The target is a CBS domain-containing protein from Candidatus Lokiarchaeota.

Target sequence: MKYNHKYKFLKPKIIYVTYMNISDCSCGDLSKITAQDIMSKDVAVVSPMEKLSTAEIMMIKKNIGGLPVVAPKTQKLIGIITQRDIQLSKTLIGTEIFHVDDIYSKNPVKGTLNEKLPEIIKKMHNNNIERVPIVDDMDNVVGIVVTKDLIRSLALFFENNFKEV

Starting minibinder: DDDADRDSRIFFVIRVLALAIEALAEPADDERLRTLSRLLKGIAASPDPGRITPDEARRMLADISGETIREVRELFRELA

A model of the two together, with the target as the first chain:
């Protein structure tokens, strides 16, 4: 209880993704940067019992392409749902009646806090995915790494550390 | 967006990320680092950096010199 209360996951109606700036990392070698150093820490998550329409609105309002799905009682990572998943479901069935557990992807590719940045990018490449939820030793979602955030951070890092002709 | 077009956009962005990490993990010449910096800056300036279109990618690569283009193409092949 005391340990788990810091995990007060935002309700689906409040989505916040904190952009982590790689240039704030004290590492001189980007290959040593861990998921903990670069992940977005205020990760919006969703329950399987949530309506698809609410999850879609959260993604649109916050300009994010996917949400980790967590177990209601334990808050452990059980899946991921993306805007693409919701779009595909719309052509078959309406979204107001259906819930996240009807369509989310189980067995999500995930990363750990100590995982190095190259390993995370390799996971993204090998699985053709744009986002990797980051979990602690108890499978609680503690962050997320997203390709578009990495692009922005690396662009700033290169601009600050290498001359452009 | 159809699935094939989306996959091409994700593939390009992820390959640029992988090239950038590899370039920093091992010694790379200044030309390669400057080329990667231009690519990253161009992608970051896109309205949707996670979904660069093939036309946008082509335009970004078109401004790069012939030697630089060859190196970038080789790096992309190594990651494929």
């Amino acid at each position: 209880m005391k340990y788990n209360h810091k995990y007060k996951f935002l309700k689906p109606k409040i989505i916040y993704v904190t952009y982590m700036n790689i240039s704030d990392c004290s590492c001189g070698d980007l290959s040593k940067i861990t998921a903990q150093d670069i992940m977005s820490k205020d990760v919006a998550v969703v329950s399987p019992m949530e309506k698809l329409s609410t999850a879609e609105i959260m993604m649109i309002k916050k300009n994010i392409g996917g949400l980790p799905v967590v177990a209601p009682k334990t808050q452990k990572l059980i899946g991921i749902i993306t805007q693409r998943d919701i779009q595909l479901s719309k052509t078959l069935i309406g979204t107001e009646i259906f819930h996240v557990d009807d369509i989310y992807s189980k067995n999500p590719v995930k990363g750990t806090l100590n995982e190095k940045l190259p390993e995370i990018i390799k996971k993204m490449h090998n699985n053709n995915i744009e986002r990797v939820p980051i979990v602690d030793d108890m499978d609680n979602v503690v962050g997320i790494v997203v390709t578009k955030d990495l692009i922005r951070s690396l662009a700033l890092f290169f601009e600050n550390n290498f001359k452009e002709v | 967006d159809d699935d094939a077009d989306r996959d091409s956009r994700i593939f390009f962005v992820i390959r640029v990320l992988a090239l950038a990490i590899e370039a920093l993990a091992e010694p790379a010449d200044d030309e390669r680092l400057r080329t990667l910096s231009r690519l990253l800056k161009g992608i970051a300036a896109s309205p949707d950096p996670g979904r660069i279109t093939p036309d946008e990618a082509r335009r970004m690569l078109a401004d790069i010199s012939g030697e630089t283009i060859r190196e970038v193409r080789e790096l992309f092949r190594e990651l494929a």

All structures and binding outcomes here are computed predictions, not laboratory measurements.

## Trial 1: A18L, L33M, R34W

For the A18L, L33M and R34W variant, binding to the target probably improves. The starting design has no reliable pose, but this one does. Leu18, on the binder's first helix, rests against target Ile121 and His125. On its second helix, Met33 meets target Phe158 and Phe162, while Trp34 lies against target Glu164. Added hydrophobic surface plausibly helps, though no single edit can take the credit. This becomes the working design.

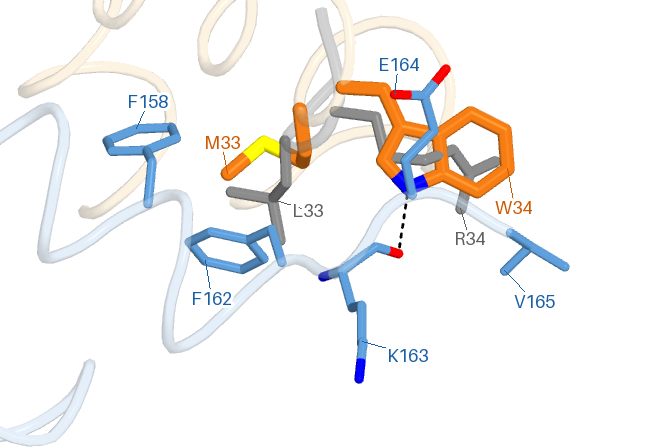
L33M and R34W near target Phe158, Phe162 and Glu164, with old side chains gray, new ones orange and target residues blue. The close-ups each come from a single predicted structure, whose polar contacts are dashed; the text goes by what most predictions agree on, which may be fewer bonds.

## Trial 2: I10Y, L18E, L40P

The predicted binding outcome for I10Y, L18E and L40P, compared with the working design, is a large loss. No dependable pose remains. Binder Ile10 had touched target Glu130, and Leu40 had covered target Leu154, Ala155 and Phe158. Proline may disrupt the second helix, while Glu18 would put a charge beside the target's nonpolar Ile121. The edits are dropped.

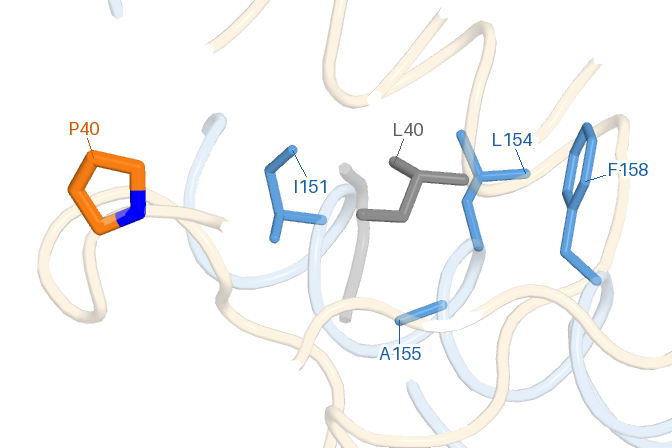
L40P laid onto the earlier pose, with target Ile151, Leu154, Ala155 and Phe158.

## Trial 3: F11L, A20R

The thing to know about F11L with A20R is that it greatly weakens the modelled interaction. The placement becomes uncertain. Binder Phe11 only grazed target Asn128, whereas Ala20 sat against target Phe158. A long, charged arginine in that small space is the likelier problem. Neither edit stays.

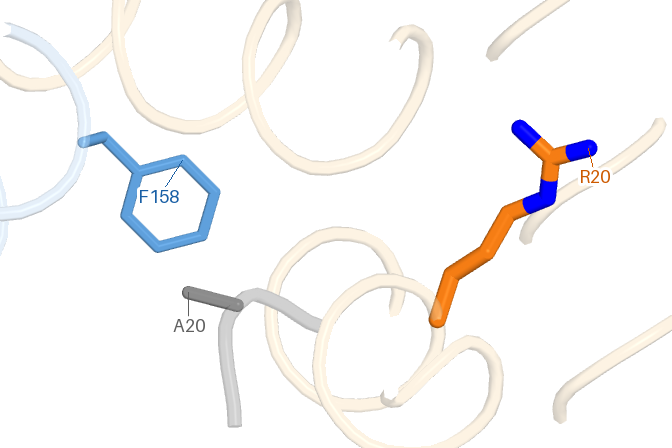
A20R laid onto the earlier pose, beside target Phe158.

## Trial 4: F11H, L24H, G50F

With F11H, L24H and G50F, binding probably deteriorates. Again there is no trustworthy pose. Binder Leu24 had nestled among target Leu30, Phe157, Phe158 and Phe162, an oily patch that should suit polar histidine poorly. Phenylalanine could also strain the binder loop where Gly50 skimmed target Glu130, Thr147 and Lys148. The working design stands.

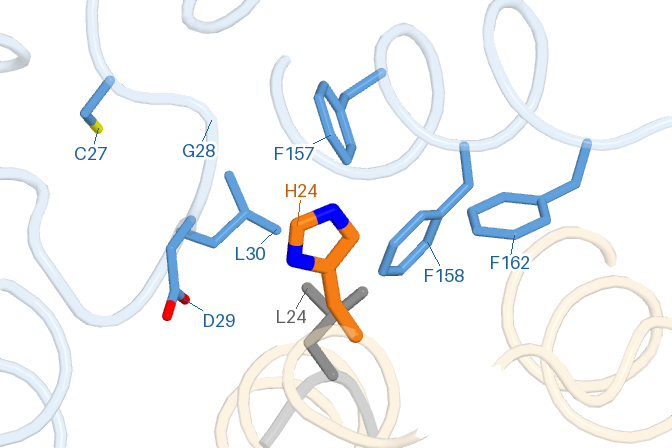
L24H with target Leu30, Phe157, Phe158 and Phe162.

## Trial 5: I10R, L17A

Against the working design, the computed outcome for I10R and L17A is a gain. Binder Arg10 turns simple packing against target Glu130 into a salt bridge, though it also approaches the like-charged target Arg84. Ala17 keeps target Ile121 but gives up the leucine's contacts with target Thr147, Leu150 and Ile151.

Meanwhile, binder Ile14 reaches target Thr147, and binder Ile21 reaches target Leu30 and Lys122. The smaller side chain may let the helix settle better, or the salt bridge may account for the gain. Both edits are carried forward.

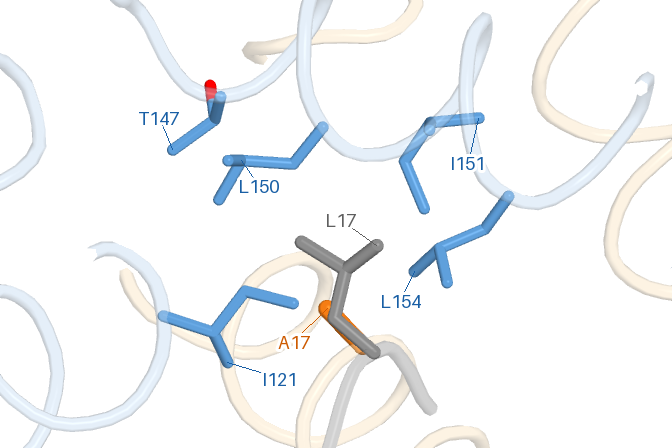
L17A with target Ile121, Thr147, Leu150 and Ile151.

## Trial 6: I14T, A20E

I14T with A20E is predicted to weaken the interaction sharply. The model cannot place this variant reliably. Binder Ile14 had spanned target Met124, His125, Glu130 and Thr147, and threonine offers less nonpolar surface. Glu20 would press a charge against target Leu154 and Phe158, where alanine had fitted. Both are discarded.

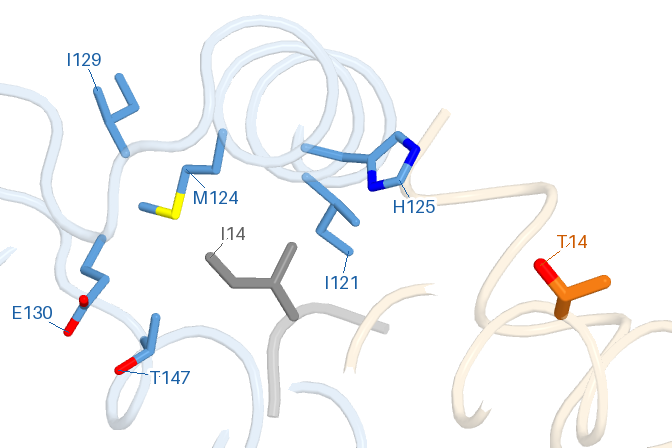
I14T laid onto the earlier pose, with target Met124, His125, Glu130 and Thr147.

## Trial 7: A17L, S37Y, L40F

For the A17L, S37Y and L40F variant, binding probably deteriorates badly. No convincing pose emerges. Every edit adds bulk at an existing contact: binder position 17 faces target Ile121, while 37 and 40 both meet target Phe158. Crowding is a reasonable guess, though Leu17 was compatible with a pose earlier. None is kept.

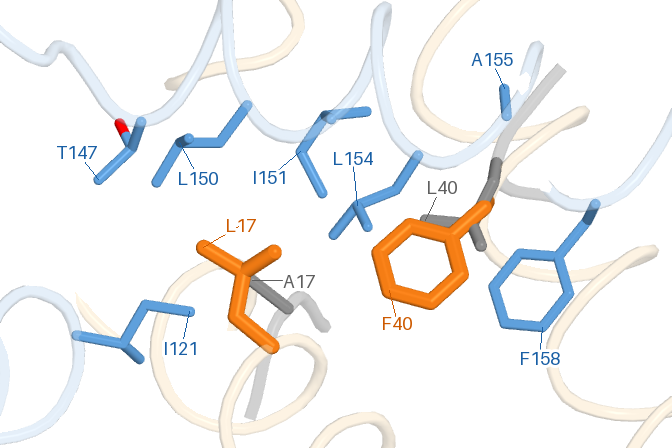
L40F and A17L with target Ile121, Ile151, Leu154 and Phe158.

## Trial 8: W34Y, S37I

The expected binding outcome for W34Y and S37I, relative to the working design, is a loss. Binder Tyr34 contacts target Phe9 instead of Glu164, and Ile37 touches target Phe162 as well as Phe158. Binder Arg15 gains a hydrogen bond to target His125, and binder Lys41 a salt bridge to target Glu164. However, binder Leu36 leaves target Phe158. The new contacts apparently fail to repay the displaced packing, and the edits are dropped.

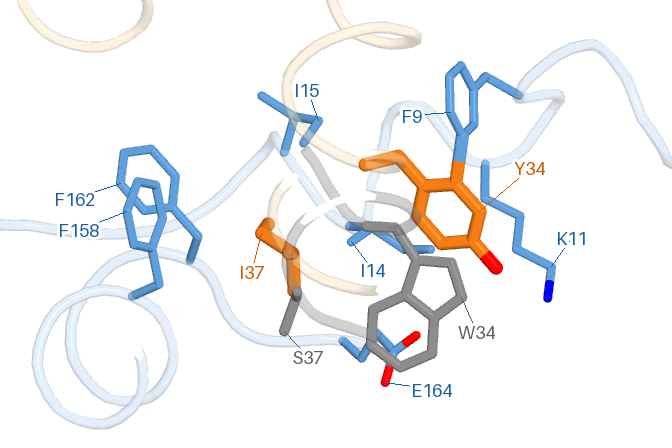
W34Y and S37I with target Phe9, Phe158, Phe162 and Glu164.

## Trial 9: L18S, A20M, P49A

The thing about L18S, A20M and P49A is that together they greatly weaken predicted binding. The pose is no longer dependable. Binder Ser18 would cover less of target Ile121 and His125, and Ala49 loosens the loop where proline touched target Lys148. Met20 is nonpolar, so any trouble it causes beside target Leu154 and Phe158 probably comes from size. The working design is unchanged.

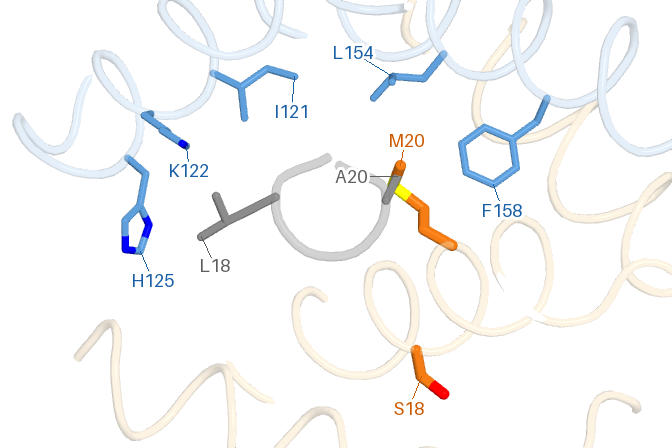
A20M and L18S laid onto the earlier pose, with target Ile121, His125, Leu154 and Phe158.

## Trial 10: L24V, D30R

With L24V and D30R, binding probably improves greatly. Binder Val24 keeps the leucine's partners, target Leu30, Phe157, Phe158 and Phe162, with less bulk. Binder Asp30 had touched target Lys13, but Arg30 lies along target Val17, Thr18 and Tyr19, presumably helped by its long side chain.

Binder Met33 also picks up target Ile22, and binder Val13 replaces Ile14 against target Thr147. Either edit could drive the gain, and both enter the working design.

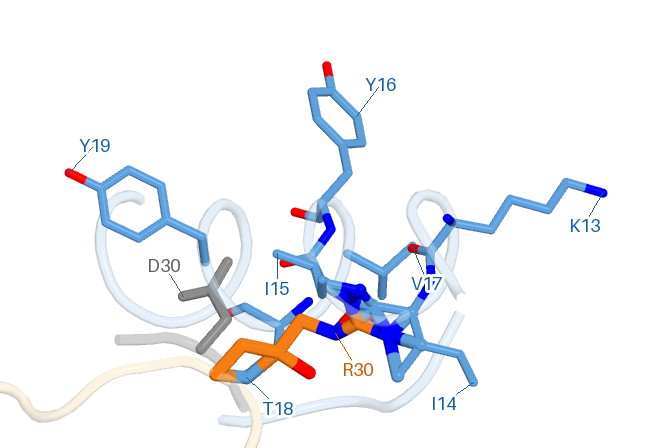
D30R, with the old binder laid onto the new pose, beside target Lys13, Val17, Thr18 and Tyr19.

## Trial 11: V24L, E74I

Compared with the working design, the modelled outcome for V24L and E74I is a large loss. The pose shifts, and binder Leu24 keeps the target's phenylalanines but misses target Leu30. Binder Leu18, Ala20 and Arg30 lose target Ile121, Leu154 and Tyr19, respectively. Position 74, on the binder's fourth helix, has no stable target contact either way. That suggests valine fits this pose better than leucine, although E74I could act through the fold. Neither edit stays.

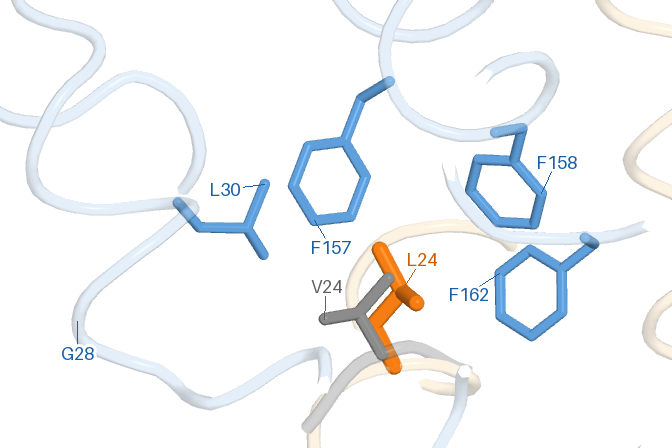
V24L with target Leu30, Phe157, Phe158 and Phe162.

## Trial 12: R15H, K41R, S46Q

R15H, K41R and S46Q together are expected to weaken the interaction. Binder His15 brushes target His125, which the arginine did not steadily reach. Arg41 grazes target Ala155 as lysine did, and position 46 still has no lasting partner. The pose moves, bringing binder Ile14 and the Gly50 backbone to target Thr147 while separating binder Phe11 from target Ile129. These contacts do not clearly explain the loss. The edits are set aside.

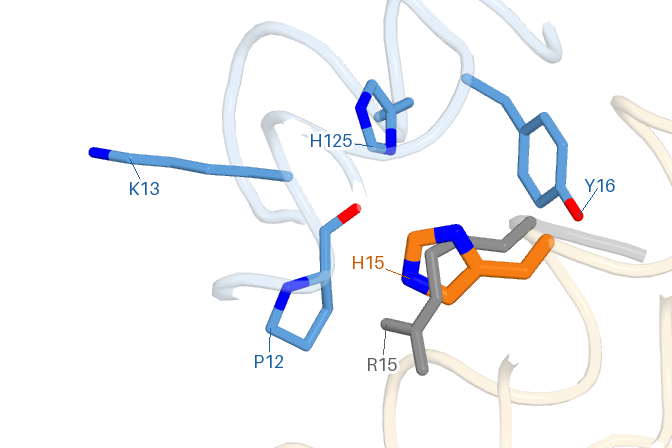
R15H, with the old binder laid onto the new pose, near target Tyr16 and His125.

## Trial 13: I21A, F76L

For the I21A and F76L variant, binding probably deteriorates. Binder Ile21 had filled the space among target Leu30, Pro118, Ile121 and Lys122, whereas alanine only skims target Leu30 and Ile121. Binder Ala17 gains target Leu150, but Met33 loses target Ile22. Since binder position 76 makes no steady target contact, the emptied space is the likelier cause. Both edits are dropped.

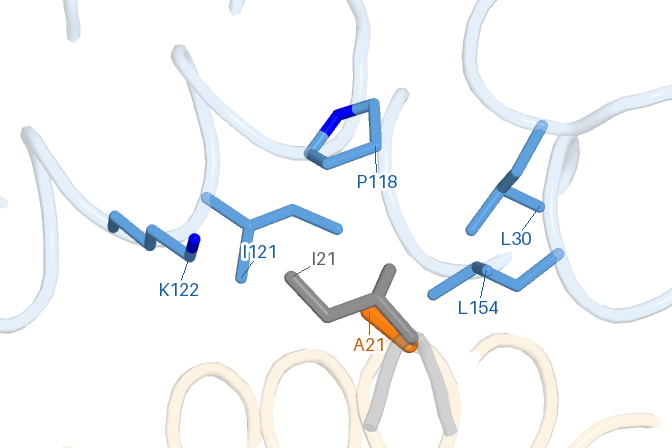
I21A with target Leu30, Pro118, Ile121 and Lys122.

## Trial 14: W34Q, K41R, G42R

The predicted outcome for W34Q, K41R and G42R, against the working design, is a large loss. Binder Trp34 both rested on and hydrogen-bonded to target Glu164. Glutamine still touches that residue but bonds to the target Lys163 backbone instead. Binder Arg41 only brushes target Ala155 and Glu159, and position 42 remains without a stable partner.

Binder Met33 and Ala44 also lose target Ile22 and Arg152, respectively. Removing the broad indole ring may loosen the second helix's fit, though the arginines could contribute. None is kept.

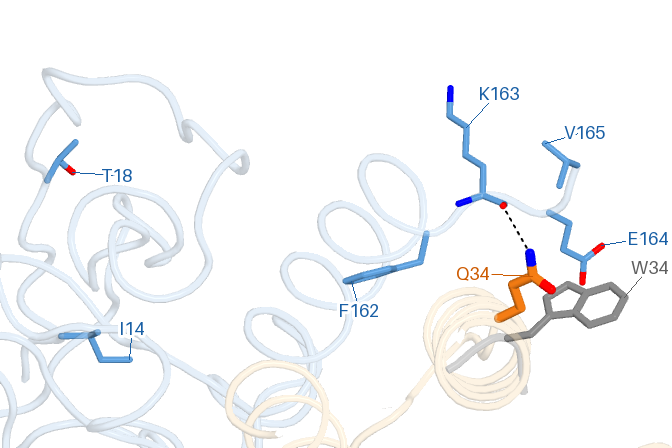
W34Q with target Phe162, Lys163 and Glu164.

## Trial 15: A4E, R6E

The thing to know about A4E and R6E is that they leave the modelled interaction about the same. Both sit near the start of the binder's first helix, with no steady target contact before or after, which may explain why the added negative charge matters little. They are not carried forward.

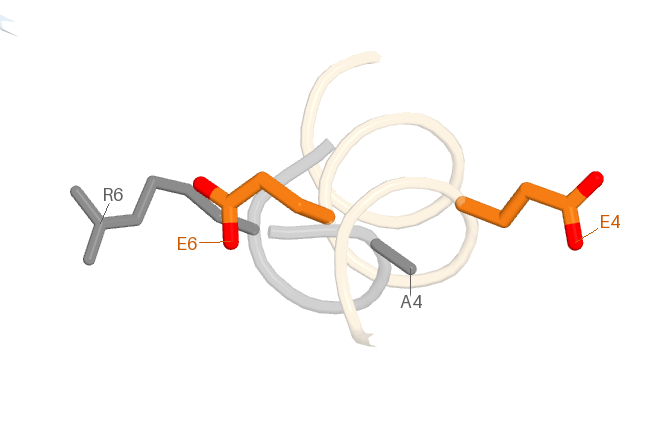
R6E and A4E, with no target residue close enough to be drawn.

## What this target wants

The best design comes from trial 10 and combines I10R, L17A, A18L, L24V, D30R, L33M and R34W. It has a confidently modelled interface and is predicted to bind far better than the start.

Final sequence: DDDADRDSRRFFVIRVALLAIEAVAEPADRERMWTLSRLLKGIAASPDPGRITPDEARRMLADISGETIREVRELFRELA

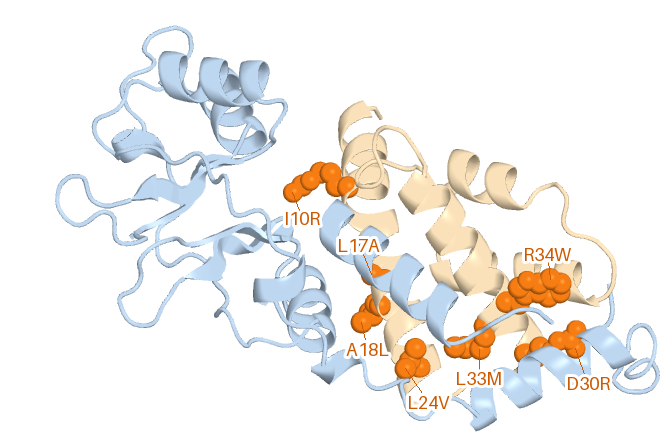
The final complex, with the target pale blue, the binder pale orange and side chains that differ from the start as orange spheres.

The predictions favor two helices with closely sized nonpolar side chains, though the grouped edits make each preference an inference. On the binder's first helix, Ile14, Leu18 and Ile21 cover the target from Pro118 to His125. Small Ala17 and Ala20 sit against target Ile121 and Leu154, respectively, and Val24 fits among target Leu30 and the phenylalanines. On the second, Met33, Leu36, Ser37 and Leu40 surround target Phe158.

Around this core, the predictions favor long or polar partners. Binder Arg10 pairs with target Glu130, Asp7 with target Arg84, and Trp34 and Arg38 with target Glu164. Binder Arg30 extends along target Val17 to Tyr19.

They argue against smaller or polar residues at binder positions 14, 18 and 21, extra bulk at 17, 20, 24 and 37, proline or phenylalanine at 40, and trading Trp34 for tyrosine or glutamine.